The target is the large ribosomal subunit protein eL31 from Cuniculiplasma, or possibly one domain of it. The site combines exposed strand residues with the end of a helix and nearby loops, offering backbone groups, nonpolar side chains and several charges. Everything said here about structures and binding is computed, not measured.

Target sequence: MAEDSVNDEMLMNIPLRKAFASSKRRRADTAIKVIRENVAKFTKSDIENVWIDSKINEEIWKRGRFKIPTSIQVKVLKLQNEEIEVLMP

Starting binder, a 93-residue minibinder: SSRADELLEKFIRDFGLEEDFPEDFIEEFARRARARLAELSEDASDAEIIAAIAESLASMFYDENGNPIDNKLDFTFTEQQIAMMAKSFLADQ

Predicted complex (target, then binder):
């Protein structure tokens, strides 16, 4: 229940193939980093303003650290204070 | 125009499209974009140029009725995502 005003809300598809280049042990952690980087890129926002909801992490780790999806669809909220929240749709 | 070419090249670079799509996709996207840009007035604003670029990108994924095209890609942008990319790109100019 965010008290901040939402300026924009959208569904985004995020490619995760870049995460497959990292070691198998790090793949899930790298996937989270890749999501943050791509959301910042596509919104032209500062990466430090991008907040990843814990349910995103749960979805990425659902099949273990090695079996991540090639892309993930997320819901992105751009708040009035320029913060970006990334949620499961 | 030179401005239109600059914005198209910058759009491709800024969003890293060459990292996410094969070369033939990028070539076709650029061809469609240049065709639309050639129809614009030489006085076209950045907003008009960027709208044409975004329409060209959306045409790679969706038909004129908004239905997905079977292009055998393993990754596609949503229409909302393309619209937001265009809005953010314009604001950055």
């Amino acid at each position: 229940m965010a008290e901040d005003s939402v300026n924009d809300e959208m569904l985004m598809n995020i490619p995760l193939r870049k995460a497959f280049a990292s070691s198998k042990r790090r793949r899930a952690d790298t996937a989270i980093k890749v999501i943050r980087e791509n959301v910042a890129k596509f919104t032209k926002s500062d990466i430090e303003n991008v907040w990843i909801d814990s349910k995103i992490n749960e979805e990425i780790w659902k099949r273990g650290r090695f079996k991540i999806p090639t892309s993930i669809q997320v819901k992105v909220l751009k708040l009035q204070n320029e913060e970006i929240e990334v949620l499961m749709p | 125009s030179s401005r239109a070419d600059e914005l198209l090249e910058k759009f491709i670079r800024d969003f890293g499209l060459e990292e996410d799509f094969p070369e033939d996709f990028i070539e076709e996207f650029a061809r469609r974009a240049r065709a639309r840009l050639a129809e614009l007035s030489e006085d076209a604003s950045d907003a008009e140029i960027i709208a044409a670029i975004a329409e060209s990108l959306a045409s790679m994924f969706y038909d004129e009725n908004g239905n997905p095209i079977d292009n055998k890609l393993d990754f596609t942008f949503t229409e909302q995502q393309i619209a937001m990319m265009a809005k953010s790109f314009l604001a950055d100019q």

At the outset, the binder's loop from Asp74 to Thr78 and the start of helix 4 follow the target's stretch from Met10 to Arg17. Binder helices 1 and 4 also meet the target's Phe42 and Lys44. Each trial alters the working design, the best binder so far, and is compared with it.

Problem. Is the F89M variant predicted to bind more or less avidly than the working design?

Solution. Much less avidly, in the model. Binder Phe89, in helix 4, only grazes target Lys44, and methionine makes no lasting target contact. Binder Gln81 gains contact with target Phe42, but binder Asp14 stops resting against Lys44 and Ser88 loses its hydrogen bond to the backbone of target Thr43. The ring may help position its neighbors.

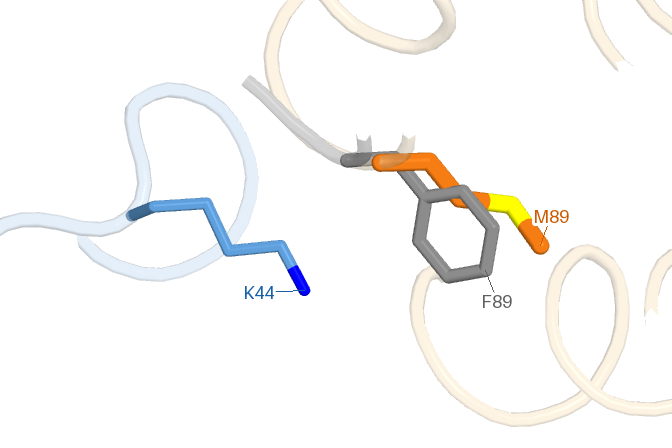
F89M near target Lys44, with the old side chain gray, the new one orange and target residues blue. In every panel, a dashed line is a polar contact in that particular model; some don't hold up in repeat predictions, and the text doesn't count them.

Problem. F77W: good idea or bad idea for binding?

Solution. Bad idea; predicted binding drops sharply. Phe77, in the binder's loop, lies against target Phe42. With tryptophan, the binder cannot be placed reliably, perhaps because the double ring needs more room than this spot offers.

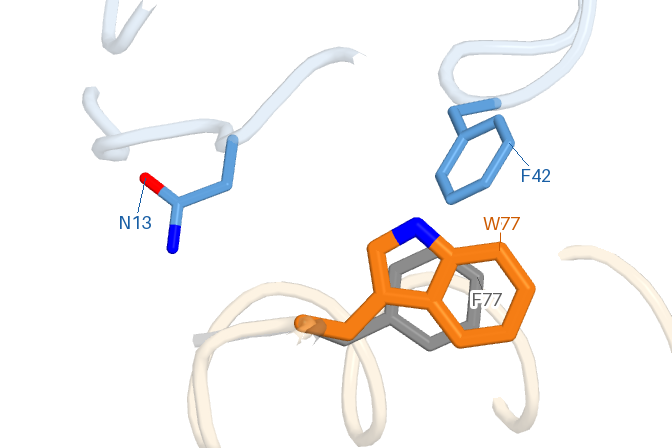
F77W with target Asn13 and Phe42.

Problem. What does T78S/S88A do to affinity?

Solution. Nothing meaningful; predicted affinity holds steady, and neither change is kept. Binder loop residue Thr78 touches target Leu11 and hydrogen-bonds to its backbone, whereas serine only brushes Leu11 and Asn13. In helix 4, Ala88 still meets target Lys44 but gives up the serine's bond to Thr43. Binder Gln80 also loses its bond to Leu11, and Lys87 its salt bridge to target Asp8. The contacts do not explain why these losses are tolerated.

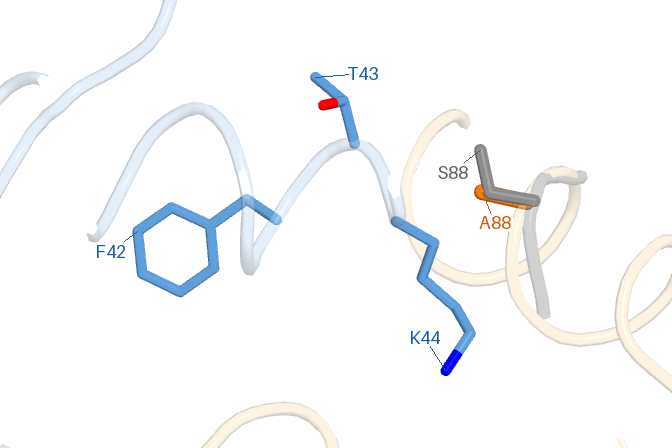
S88A with target Phe42, Thr43 and Lys44.

Problem. Does the T76Y variant bind more or less avidly?

Solution. Far less avidly, by prediction. Binder loop residue Thr76 makes a backbone hydrogen bond to target Asn13. Tyrosine keeps it and adds another hydrogen bond and close contact with the same residue. These contacts do not account for the loss, a reminder that extra contacts need not improve a design.

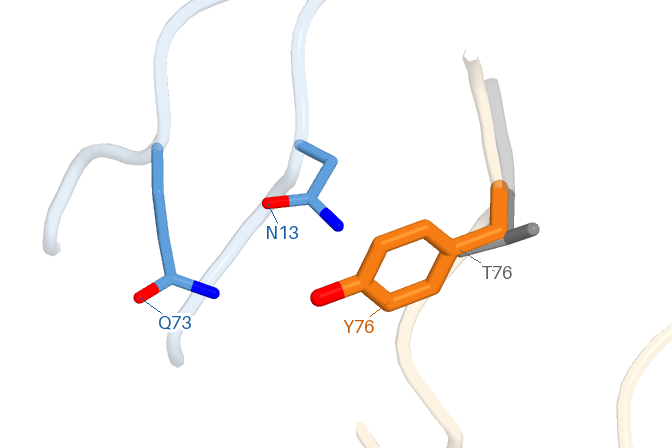
T76Y with target Asn13 and Gln73.

Problem. Is Q81H a good or bad idea for binding?

Solution. A bad one; modelled binding falls steeply. Binder Gln81, in helix 4, rests on target Met12 and hydrogen-bonds to the backbone of Asn13. Histidine leaves the binder without a dependable placement. Its rigid ring probably cannot reproduce the reach and bonding geometry of glutamine's amide.

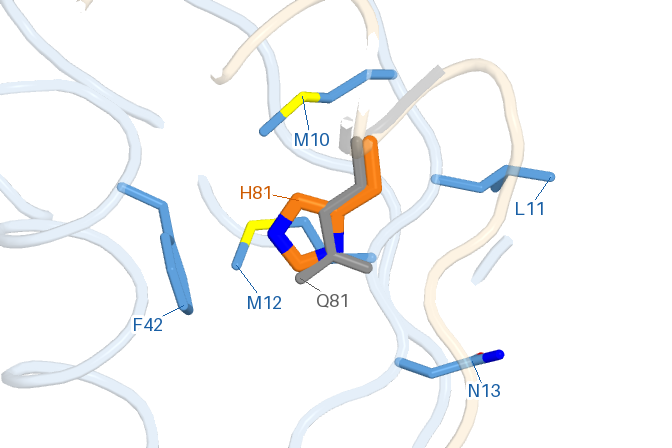
Q81H with target Met10, Leu11, Met12, Asn13 and Phe42.

Problem. What does Q80E/S88A do to affinity?

Solution. It raises predicted affinity, and both helix 4 changes enter the working design. Like glutamine, binder Glu80 touches target Met10 and hydrogen-bonds to the backbone of Leu11. Ala88 stays against target Lys44 without the bond to Thr43. A carboxylate may accept a backbone hydrogen bond better, and alanine favors helices, but neither change is tested alone, so the credit is shared.

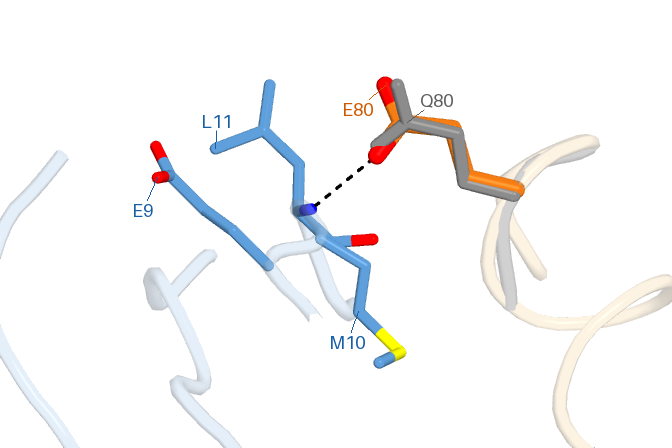
Q80E with target Glu9, Met10 and Leu11.

Problem. Will the D74N variant bind more or less avidly than the new working design?

Solution. Less avidly, the model says. Binder loop residue Asp74 forms a salt bridge with target Arg17, while the similarly shaped but neutral asparagine holds no target contact. Binder Phe21 gains a backbone hydrogen bond to Arg17 and Phe75 reaches target Ser71, but these apparently do not replace the charge pair.

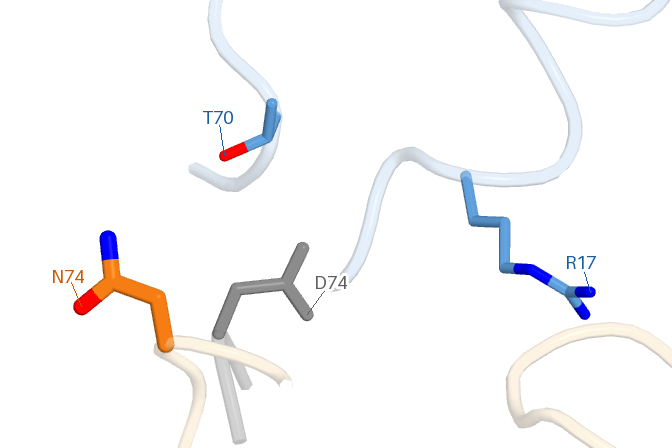
D74N with target Arg17 and Thr70.

Problem. F75R: good or bad for binding?

Solution. Bad; predicted binding drops. Binder loop residue Phe75 covers target Asn13, Ile14 and Pro15. Arginine keeps Pro15 but otherwise turns to target Phe42 and a hydrogen bond with Asn38. Despite some new contacts elsewhere, binder Phe15 loses its backbone bond to target Lys41, and Asp14 and Asp20 lose contacts too. A flexible, charged chain seems a poor substitute for the ring on this largely nonpolar patch.

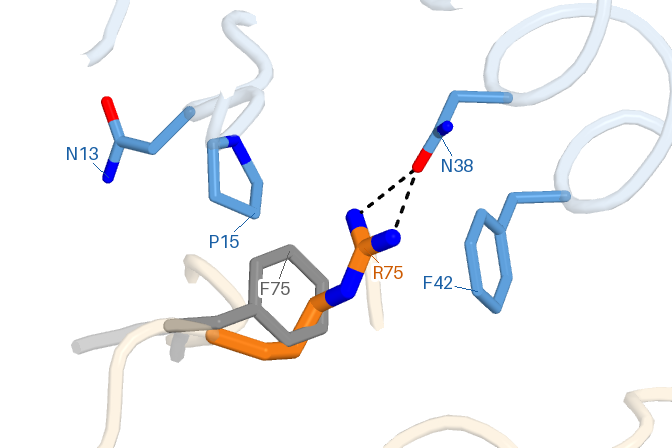
F75R with target Asn13, Pro15, Asn38 and Phe42, the old binder laid onto the new pose.

Problem. How does E19D/M85W affect affinity?

Solution. It greatly lowers predicted affinity. Binder loop residue Glu19 forms salt bridges with target Lys18 and Lys41, and Met85, in helix 4, touches target Phe42. The variant has no trustworthy bound arrangement. Aspartate may fall short of the lysines, or tryptophan may crowd Phe42; the trial cannot separate the two.

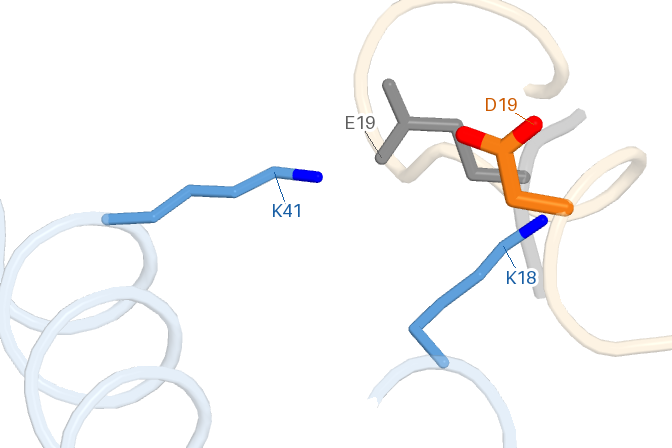
E19D with target Lys18 and Lys41.

Problem. Does the F15E/M84L variant bind more or less avidly?

Solution. Much less avidly, as computed. Binder Phe15, in helix 1, lies against target Phe42 and Lys44 and makes a backbone bond to Lys41. Binder Met84, in helix 4, touches target Met10, Met12, Phe42 and Thr43. The variant settles elsewhere, with Glu15 bonding through its backbone to target Arg65 and Leu84 meeting Asn57, Glu58 and Trp61. Either change could have disrupted the original nonpolar fit.

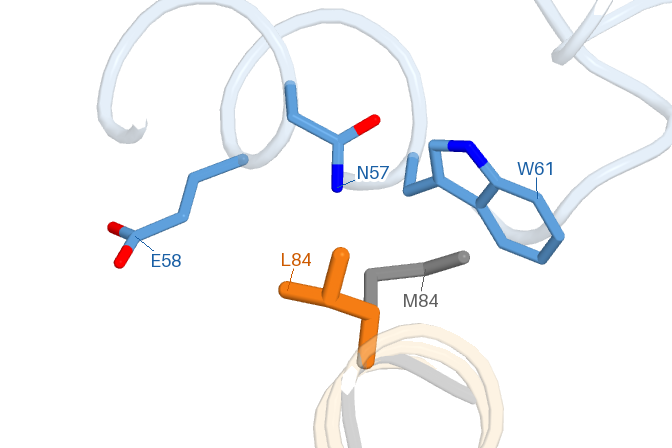
M84L with target Asn57, Glu58 and Trp61, the old binder laid onto the new pose.

Problem. Is F75E a good or bad idea?

Solution. A bad idea; predicted binding plunges. The binder's loop loses the ring that covers target Asn13, Ile14 and Pro15, and no reliable complex emerges. As with arginine, a charge seems unsuited to this patch, even with target Arg17 nearby.

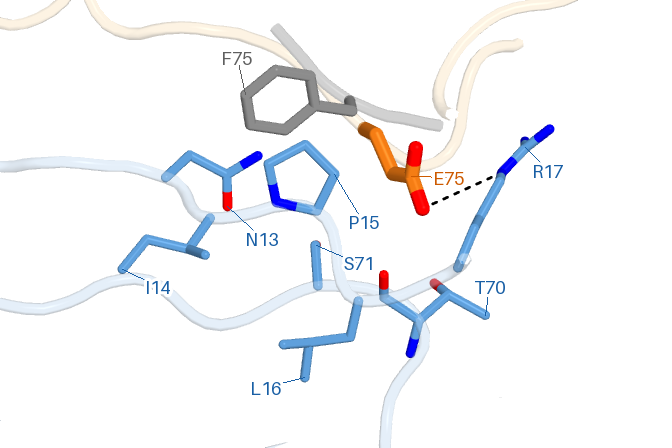
F75E with target Asn13 through Arg17, Thr70 and Ser71.

Problem. What does F15S do to affinity?

Solution. It lowers predicted affinity sharply, leaving the binder's position uncertain. A small, polar serine in helix 1 presumably cannot replace the ring's contact with target Phe42 and Lys44. Because this change comes alone, it shows that losing binder Phe15 can be enough to upset the modelled complex.

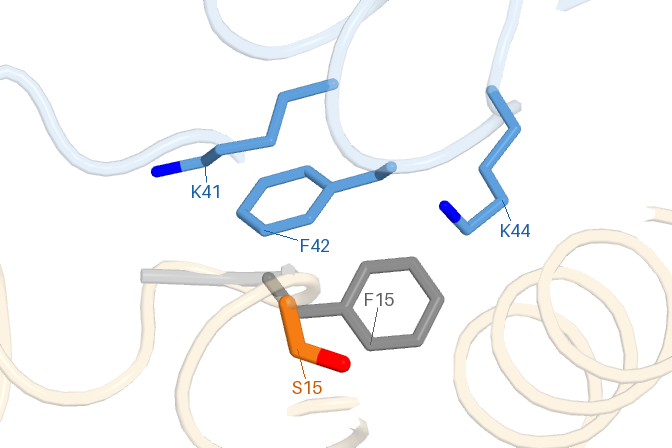
F15S with target Lys41, Phe42 and Lys44, the variant laid onto the earlier design's pose.

Problem. Will the F77L variant bind more or less avidly?

Solution. More avidly, by prediction, and Leu77 joins the working design. This binder loop residue still touches target Phe42. Binder Met84 trades Phe42 for target Asp8, Glu19 loses its salt bridge to target Lys41, and Asp20 leaves target Pro15. The contacts offer no clear reason for the gain, but together with F77W the result suggests a tight space that suits a smaller nonpolar side chain.

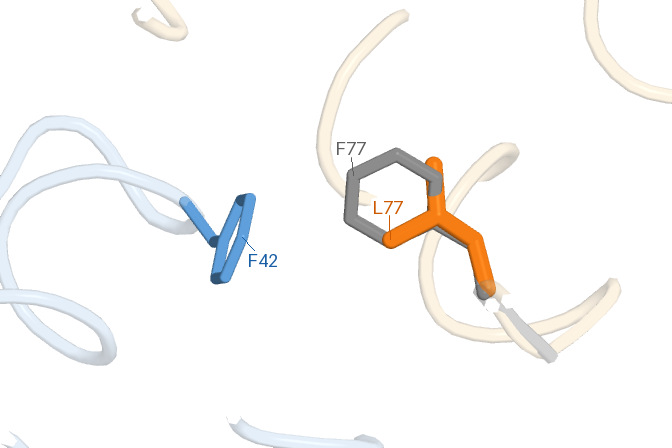
F77L with target Phe42.

Problem. D24E: good idea or bad idea?

Solution. Neither, really; predicted binding holds steady, and the change is not kept. Binder position 24, in helix 2, makes no persistent target contact with either residue, and the charge stays the same.

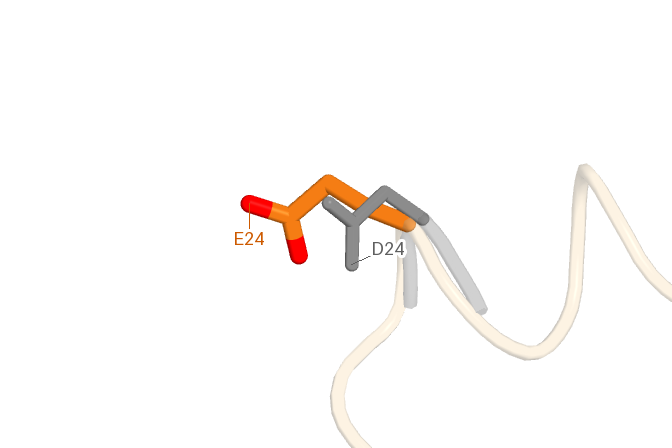
D24E, with no target residue close enough to be drawn.

Problem. What does M84F do to affinity?

Solution. It raises predicted affinity, and Phe84 enters the working design. In helix 4, binder Met84 by now touches target Asp8 and Met10. Phenylalanine keeps both and adds target Thr43 and Lys78. Its broad, rigid ring probably fills the space between the target's strands and helix end more completely.

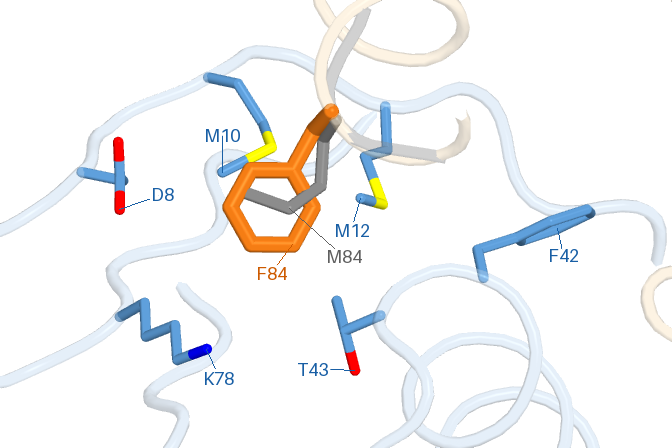
M84F with target Asp8, Met10, Met12, Phe42, Thr43 and Lys78.

Problem. Does the Q81M variant bind more or less avidly?

Solution. Far less avidly, in the model. Methionine in binder helix 4 touches target Met10 and Met12 but cannot make glutamine's hydrogen bond to the Asn13 backbone. Binder Thr76 also loses its backbone bond to Asn13, and Phe75 shifts from target Ile14 toward Phe42. Taken with Q81H, this suggests that the amide helps align the binder's loop with the target's strand.

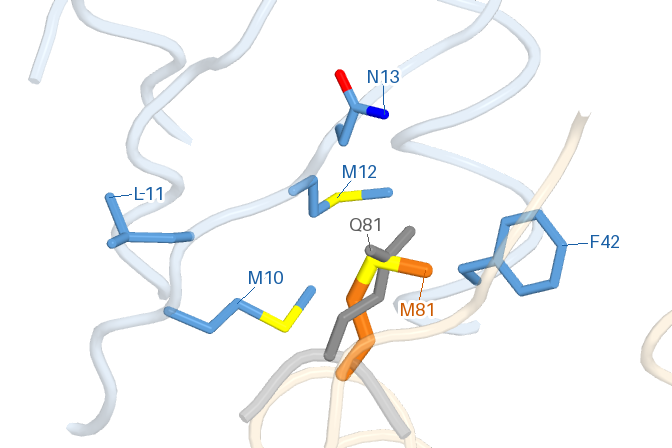
Q81M with target Met10, Leu11, Met12, Asn13 and Phe42.

Problem. Is F84L/M85H good or bad for binding?

Solution. Bad; computed binding falls steeply, and no placement is convincing. In binder helix 4, leucine shrinks the side chain spanning target Asp8, Met10, Thr43 and Lys78, while histidine puts a polar ring where methionine meets target Phe42. Either or both may be responsible.

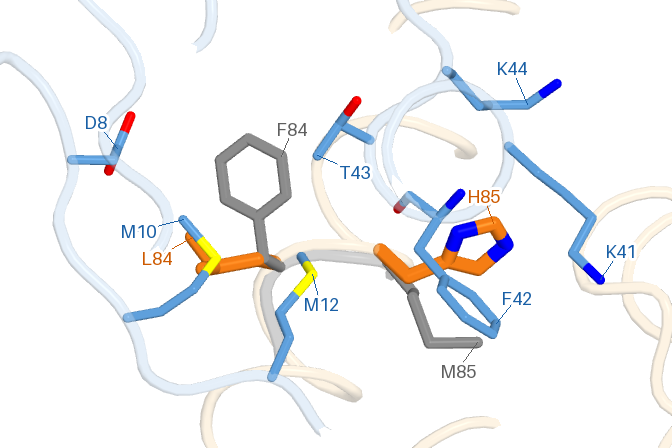
F84L/M85H with target Asp8, Met10, Met12 and Lys41 through Lys44, the variant laid onto the earlier design's pose.

Problem. What does D20N/F75W do to affinity?

Solution. It greatly lowers predicted affinity, and the binder cannot be positioned with confidence. Asparagine removes the charge that binder loop residue Asp20 now pairs with target Lys41. Tryptophan enlarges the binder's ring over target Asn13, Ile14 and Pro15. Lost attraction and crowding are both plausible, and neither is isolated.

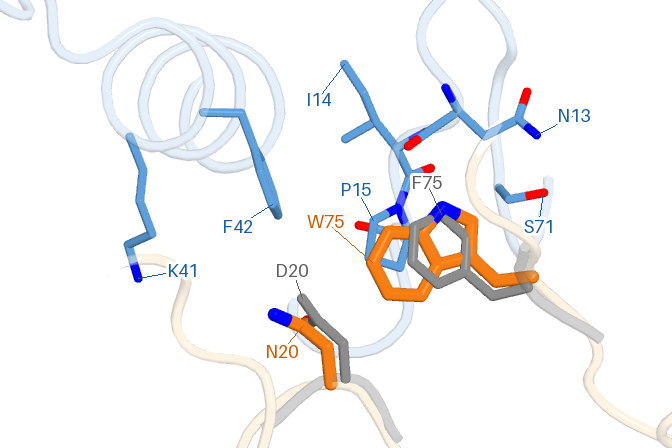
D20N/F75W with target Asn13, Ile14, Pro15, Lys41, Phe42 and Ser71.

The best design overall carries F77L/Q80E/M84F/S88A. It is predicted to bind far better than the starting design, with a confidently modelled interface.

Final binder: SSRADELLEKFIRDFGLEEDFPEDFIEEFARRARARLAELSEDASDAEIIAAIAESLASMFYDENGNPIDNKLDFTLTEEQIAFMAKAFLADQ

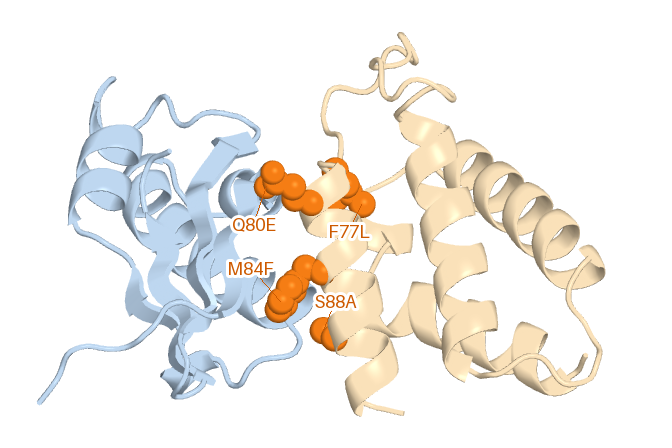
The whole final complex, with the target pale blue, the binder pale orange and side chains that differ from the start as orange spheres.

For this target, the predictions favor nonpolar side chains of well-matched size. On the binder, that means phenylalanine at 15 against target Phe42 and Lys44, at 75 over Ile14 and Pro15, at 84 between Met10 and Thr43, and at 89 beside Lys44. Next to target Phe42, they favor leucine at binder position 77, with Met85 retained, although its replacements are tested only in pairs.

Along the target's strand, the favored binder offers hydrogen bonds from Thr76 and Gln81 to Asn13, and from Thr78 and Glu80 to Leu11. Glu80 and Ala88 are supported as a pair. Around the edge, binder Asp74 pairs with target Arg17, Asp20 with Lys41, Asp14 and Asp92 with Lys44, and Lys87 with Asp8; of these, only Asp74 is tested alone.

The predictions argue against a charge at binder position 75, a small polar residue at 15, tyrosine at 76, tryptophan at 77, methionine at 89, and giving up either the amide at 81 or the negative charge at 74.